The starting design was a 69-residue helical minibinder, modelled against a YCII-related domain-containing protein from Hyphomicrobiales, whose sequence here may be a single domain. Nothing was measured in a laboratory: all structures and outcomes were computed predictions.

Target sequence: MLIVRLAYNAPGKENERAQNLAAHSAHLRSGMAKLLQSGPIYAADGERVGALIVFDAQDFAEVEAFSAADPFVSSGVYNEVRLMRWEKTIG

Starting binder sequence: SAIRDLLRLGLRYLENRTEESRREFKEAARRAFRANKSKAKRAMQLLAEYNAMSREEFLRRAEEILRSS

Predicted structure:
């Protein structure tokens, strides 16, 4: 199934982001989940506010496990993570 | 239990990173999140902190998670 994760940046976590960026990037490429699409998201004013990932996963539990192992989640760089099933109808 | 398996296989992966140990950890984590999301989150957080503690301290905290309600 296709699952979307929206992850939103916590304010004031610049140090944690810098400290965890390499580990976060390695986690995304680790094979712990199948990522179909991944990238930053921006507010209308151009501020980077988080990231979006589209997974091909067996169930929500697979993505929940991936997200719990994400250094940006465990370090608090992300303070909100939303998971939802997605259906691709155009594209 | 699914939480005990997650803690055991997660520790095994962190101490010996192979394709096999990764696959086992991934599946154990998925099963743990299906079984008990709250304890699975606590177990994953403990695993993320592995390098900041001794192995003995890790095992002590793992047992606390397993005994909790």
């Amino acid at each position: 199934m296709l699952i979307v994760r929206l992850a939103y940046n916590a304010p004031g976590k610049e140090n944690e982001r810098a400290q965890n960026l390499a580990a976060h990037s390695a986690h995304l490429r680790s094979g712990m989940a199948k990522l179909l699409q991944s990238g930053p998201i921006y507010a209308a004013d151009g501020e980077r506010v988080g990231a979006l990932i589209v997974f091909d996963a067996q169930d929500f539990a697979e993505v929940e496990a991936f997200s719990a192992a994400d250094p940006f989640v465990s370090s608090g760089v992300y303070n909100e993570v939303r998971l939802m099933r997605w259906e691709k109808t155009i594209g | 239990s699914a939480i005990r398996d997650l803690l055991r296989l997660g520790l095994r992966y962190l101490e010996n990173r192979t394709e096999e140990s990764r696959r086992e950890f991934k599946e154990a984590a998925r099963r743990a999140f299906r079984a008990n999301k709250s304890k699975a989150k606590r177990a994953m957080q403990l695993l993320a902190e592995y390098n900041a503690m001794s192995r003995e301290e890790f095992l002590r905290r793992a047992e606390e998670i397993l005994r909790s309600s």

The binder met the target with its second and third helices. From helix 2, R22, F25 and K26 lay against the target's loop residue M32, with R22 also reaching G31 and K26 forming a salt bridge to E62. The binder's R30 and R34 both paired with the target's D59, and its F33 rested on a target helix at A61, E64, A65 and A68. From helix 3, K37 formed a salt bridge to the target's E64, and M44 covered A68 and A69.

## Design 1: A48K

When A48K was put into the binder, predicted affinity fell sharply. The binder's A48, in helix 3, had no lasting target contact, and with lysine the complex could not be modelled confidently. A long, charged side chain may have been hard to accommodate near the target helix.

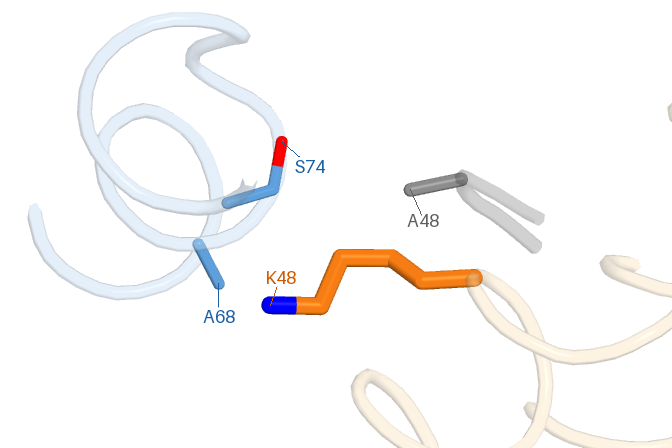
A48K near target A68 and S74, with the old side chain gray, the new one orange and target residues blue. Here and below, any dashes link polar atoms that lie close in one sampled model; only those that persist from model to model count as bonds in the text.

## Design 2: F25L+Q45E

What F25L+Q45E did to predicted binding was weaken it greatly. The binder's F25 had lain against target M32, while Q45, in helix 3, only grazed S74. No reliable pose emerged, so the smaller hydrophobic side chain and the new negative charge could not be judged separately.

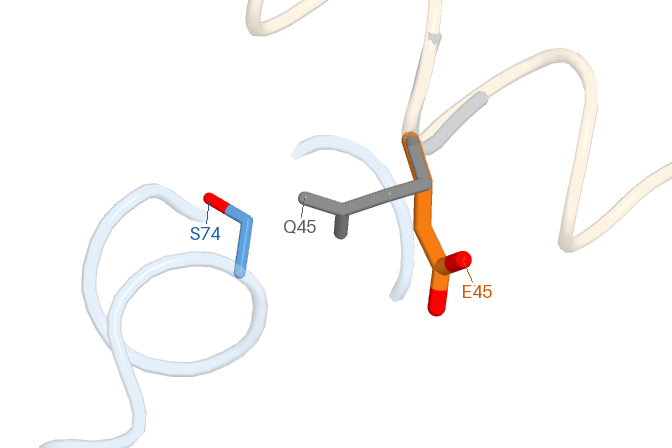
Q45E near target S74, with the variant laid onto the earlier pose.

## Design 3: E27I

Adding E27I was expected to make binding much weaker. The binder's E27, in helix 2, just brushed target Q58, yet replacing the acid with a branched hydrocarbon left the binder's placement uncertain. So slight a contact did not explain the loss.

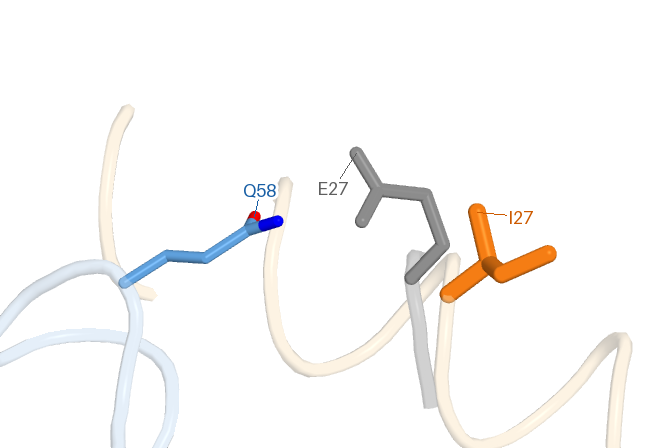
E27I beside target Q58.

## Design 4: K26V

The K26V variant was predicted to bind far less strongly. The binder's lysine had laid its chain against target M32 and E62 and paired its charge with E62. The variant had no dependable pose, perhaps because short, neutral valine could supply neither the reach nor the charge.

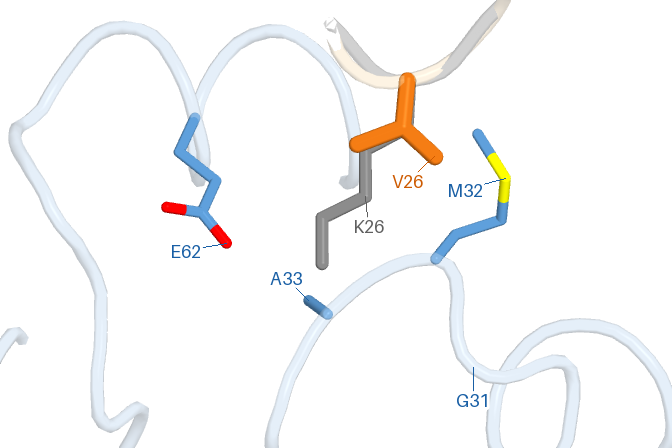
K26V with target G31, M32, A33 and E62, the variant laid onto the earlier pose.

## Design 5: K37L

After K37L, the binder was expected to bind much more loosely. Leucine could not replace the salt bridge from the binder's K37 to target E64, and no convincing complex was found. This suggested that the charge pair helped hold helix 3 in place.

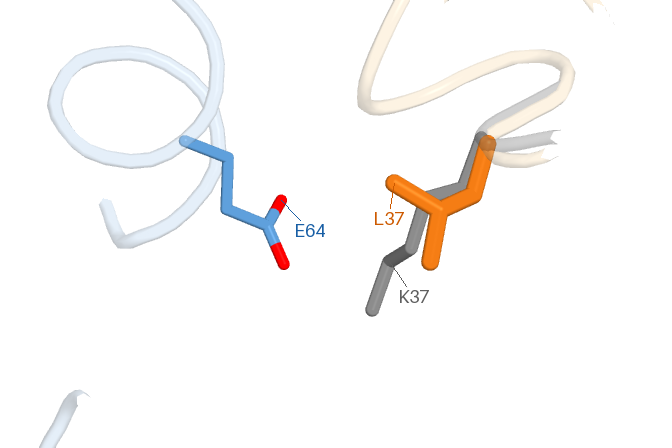
K37L near target E64, with the variant laid onto the earlier pose.

## Design 6: R34K

The binder was altered by R34K, and its predicted grip was thereby tightened. Like arginine before it, this helix 2 lysine formed a salt bridge to target D59 and lay against A61. The unchanged contacts did not explain the gain, though a slimmer cation may have fitted better beside the binder's R30. This design replaced the start as the running best.

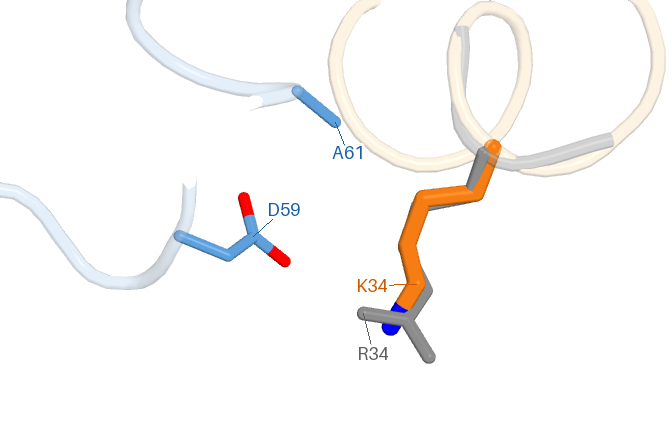
R34K with target D59 and A61.

## Design 7: F25L+K26H

With F25L+K26H in the binder, computed affinity dropped steeply. L25 still met target M32, but H26 gave up lysine's M32 contact and E62 salt bridge, instead hydrogen-bonding to Q58 and resting against Q58 and E62. The pose shifted: the binder's R22 left target S30, G31 and M32 for the backbone of D56, while its Y13 and R17 hydrogen-bonded to the backbone of G31 and S30, respectively. These new bonds apparently did not compensate, and neither mutation could be blamed alone.

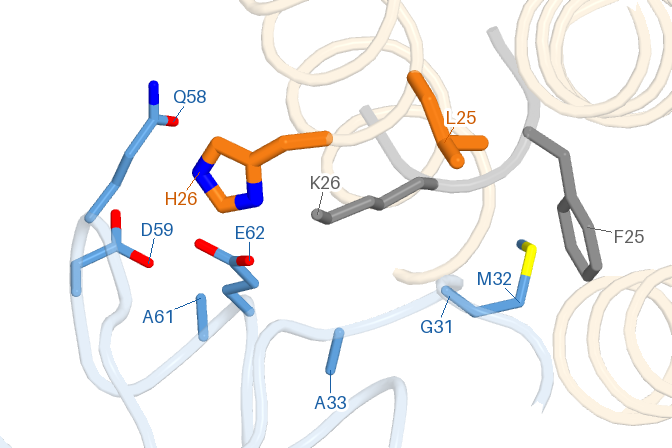
K26H and F25L with target G31, M32, A33, Q58, D59, A61 and E62.

## Design 8: A48S

The predicted effect of A48S was to weaken binding. Neither alanine nor serine at this helix 3 position held a steady contact with the target, so contacts offered no explanation. Serine favors helices less than alanine does, and that cost may have gone unrepaid.

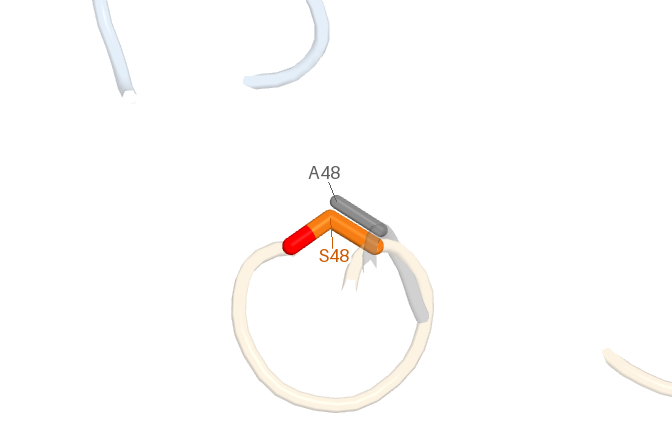
A48S, with no target residue close enough to draw.

## Design 9: K37L

Adding K37L, now alongside R34K, was expected to make binding far weaker. Once more the binder lost the charge that paired with target E64, and no trustworthy pose was obtained. The nearby K34 evidently could not make up for it.

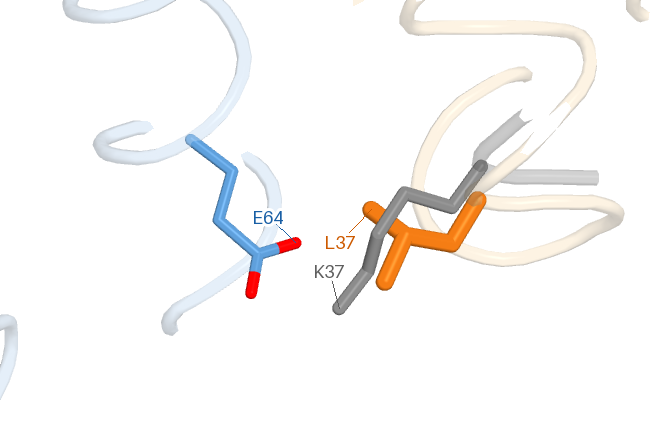
K37L beside target E64.

## Design 10: L47Y

The L47Y variant was predicted to bind more strongly. The binder's L47, in helix 3, had made no persistent target contact, whereas the longer tyrosine reached A69. Further contacts appeared, from the binder's Y13 to target M32, M44 to A65 and A48 to A69, although K26 no longer packed against E62, nor F33 against A68. The ring seemed to extend the nonpolar cover over the target's alanines. L47Y joined R34K in the running best.

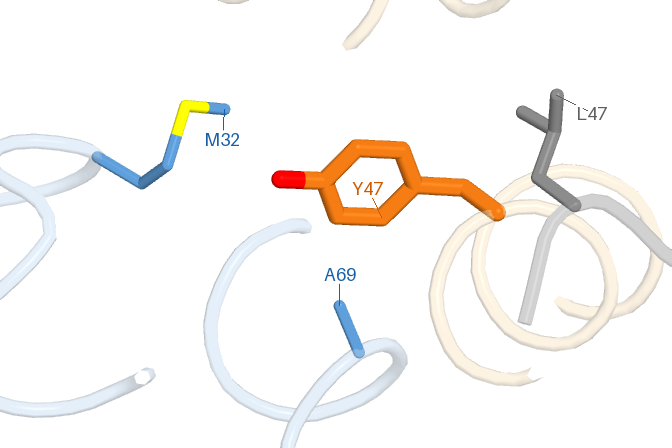
L47Y with target M32 and A69.

## Design 11: Q45N

After Q45N, the binder was expected to bind more loosely. Its Q45 had by now only skimmed target A68, and the shorter asparagine hydrogen-bonded to that residue's backbone. The added bond brought no net benefit, possibly because asparagine is less suited to a helix than glutamine.

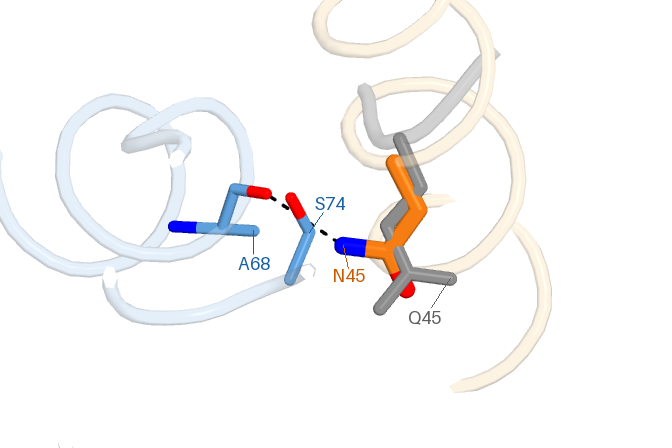
Q45N near target A68 and S74.

## Design 12: A2I+A48S

The binder was altered by A2I+A48S, which tightened its modelled grip. Position 2, in helix 1, had no regular target contact before or after. The binder's S48 kept alanine's contact with target A69 and added a hydrogen bond to S74. Serine had found no partner in design 8, so Y47 may have brought it within reach of one, although a contribution from A2I could not be excluded. Both mutations entered the running best.

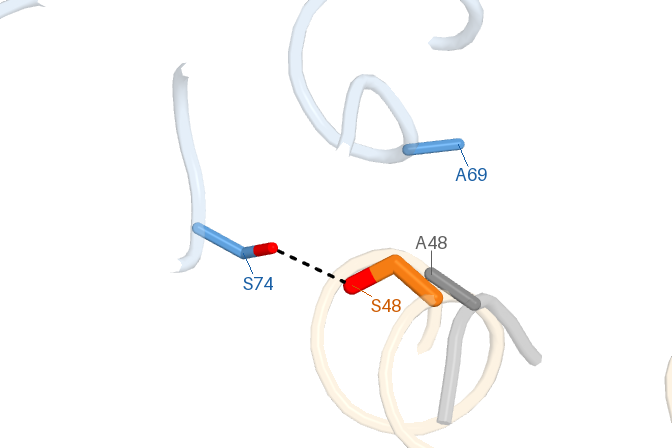
A48S with target A69 and S74.

## Design 13: D5E+S69N

When D5E+S69N was introduced, predicted affinity held about level. The binder's position 5, in helix 1, and position 69, at its C-terminus, had no sustained target contact in either form. Both exchanges were chemically mild, and neither was carried forward.

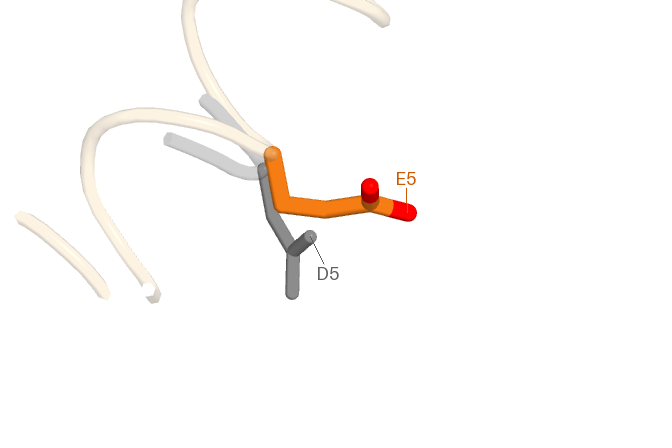
D5E, with no target residue close enough to draw.

## Design 14: K37Y

What K37Y did to computed binding was weaken it severely. Tyrosine lost the salt bridge to target E64 and found no stable contact in its place. The binder shifted, bringing Y13, L14 and R17 to target A69, while R22 stopped packing against G31, and R30 against Q58 and D59. Together with the leucine variants, this pointed to a need for positive charge at position 37.

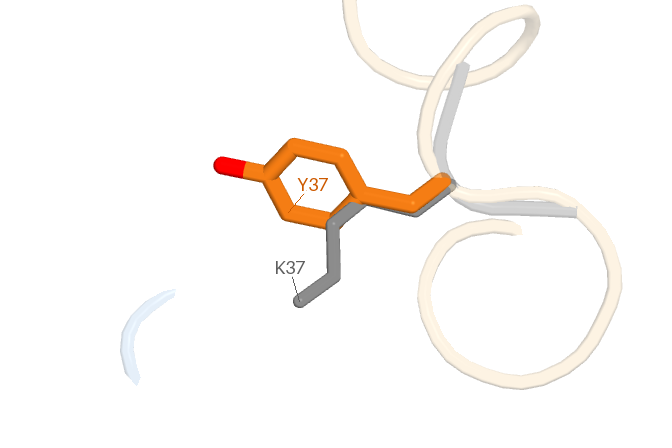
K37Y, with the old binder laid onto the new pose and no target residue close enough to draw.

## Design 15: R12E

Adding R12E was expected to make binding little different. Neither arginine nor glutamate at this helix 1 position engaged the target consistently, which probably explained why a charge reversal was tolerated. The running best kept R12.

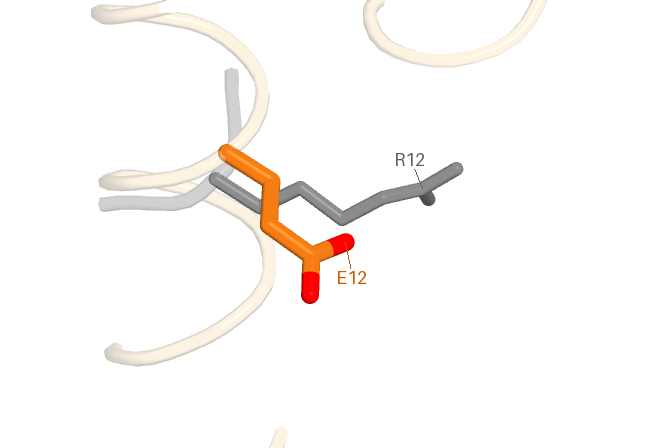
R12E, with no target residue close enough to draw.

## Design 16: K41R

The K41R variant was predicted to bind about as strongly as the running best. Both side chains, in helix 3, made only glancing contact with target A68. The exchange preserved the positive charge without gaining a partner, and it was not retained.

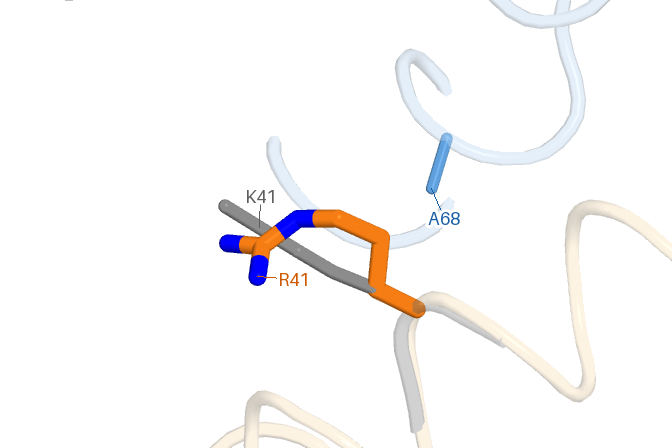
K41R near target A68.

## Design 17: M44W

After M44W, the binder was expected to bind far more loosely. Its flexible M44 had spread across target A65, A68 and A69, whereas the tryptophan variant could not be placed with confidence. The rigid double ring may have been too bulky for this close fit.

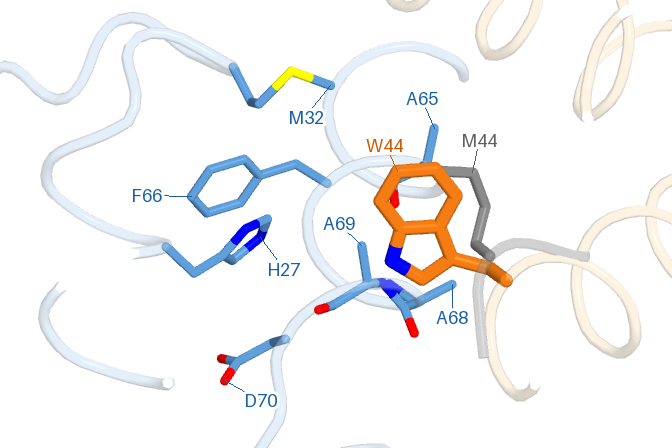
M44W with target H27, M32, A65, F66, A68, A69 and D70, the variant laid onto the earlier pose.

## Design 18: F33R+M44L

The binder was altered by F33R+M44L, and its predicted grip was greatly loosened. Its F33 and M44 had together covered the target helix from A61 to A69, and the variant yielded no credible pose. Arginine brought charge to a largely nonpolar patch and leucine changed methionine's shape, but their effects could not be separated.

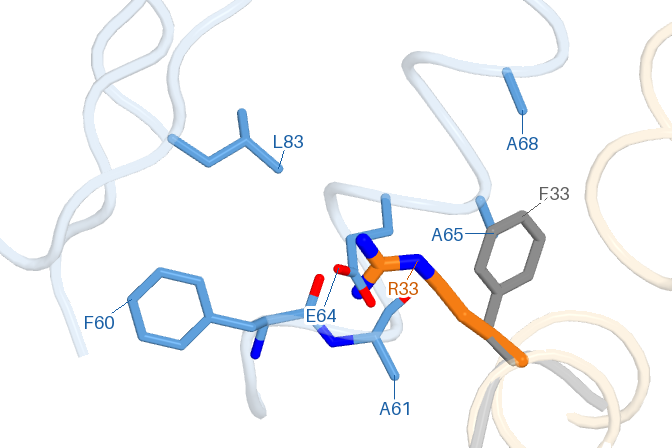
F33R with target F60, A61, E64, A65, A68 and L83, the variant laid onto the earlier pose.

## Design 19: M44S

With M44S in the binder, predicted affinity fell sharply, and the pose was again unresolved. Small, polar serine presumably could not cover target A65, A68 and A69. Since tryptophan had also fared badly, the site appeared to need a nonpolar side chain of about methionine's size.

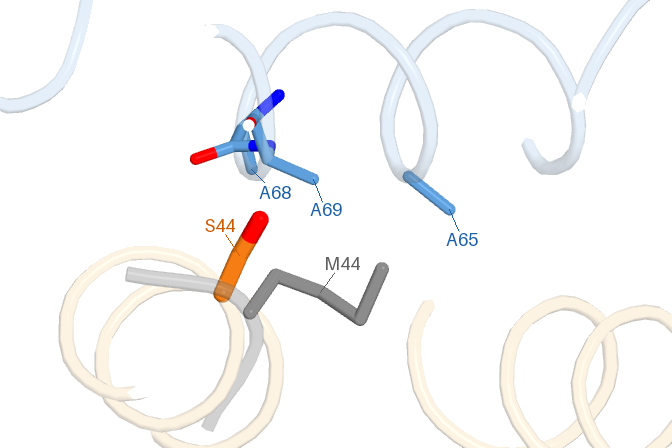
M44S with target A65, A68 and A69, the variant laid onto the earlier pose.

## The final design and the target's preferences

The best design overall was design 12, carrying A2I+R34K+L47Y+A48S. It was predicted to bind far better than the start, with a confidently modelled interface.

Final binder sequence: SIIRDLLRLGLRYLENRTEESRREFKEAARRAFKANKSKAKRAMQLYSEYNAMSREEFLRRAEEILRSS

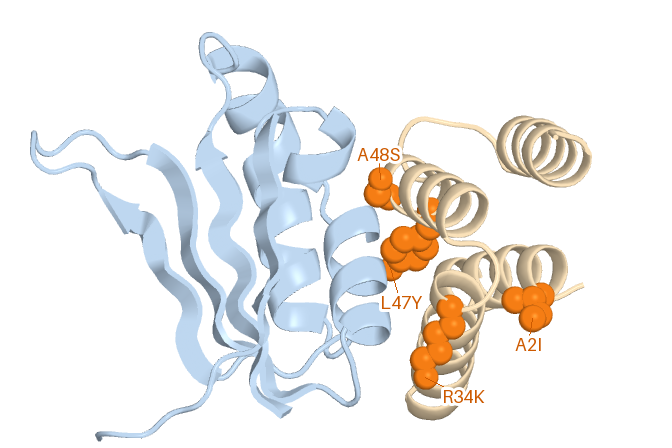
The final complex, with the target pale blue, the binder pale orange and side chains that differ from the start as orange spheres.

The predictions favored nonpolar cover for the target's alanine-rich helix, flanked by positive charges. The binder's F33, M44 and Y47 supplied the cover over A61, A65, A68 and A69, although F33 was never changed alone. Its R30 and K34 paired with target D59, lysine being preferred to arginine at position 34, and K37 paired with E64. At the target's M32 loop, the binder's Y13, R22, F25 and K26 provided aromatic rings and long side chains to pack against it. Position 48 suited a small residue, with serine reaching target S74 in the design that also carried Y47 and I2.

The predictions disfavored neutral replacements for the binder's K37, a much larger or smaller residue at M44, valine at 26 and lysine at 48. E27I, Q45N and both pairs containing F25L also lowered predicted binding. Light contact therefore did not make a position safe to change, and a new hydrogen bond did not guarantee a gain. The changes tried at binder positions 5, 12, 41 and 69 made little predicted difference.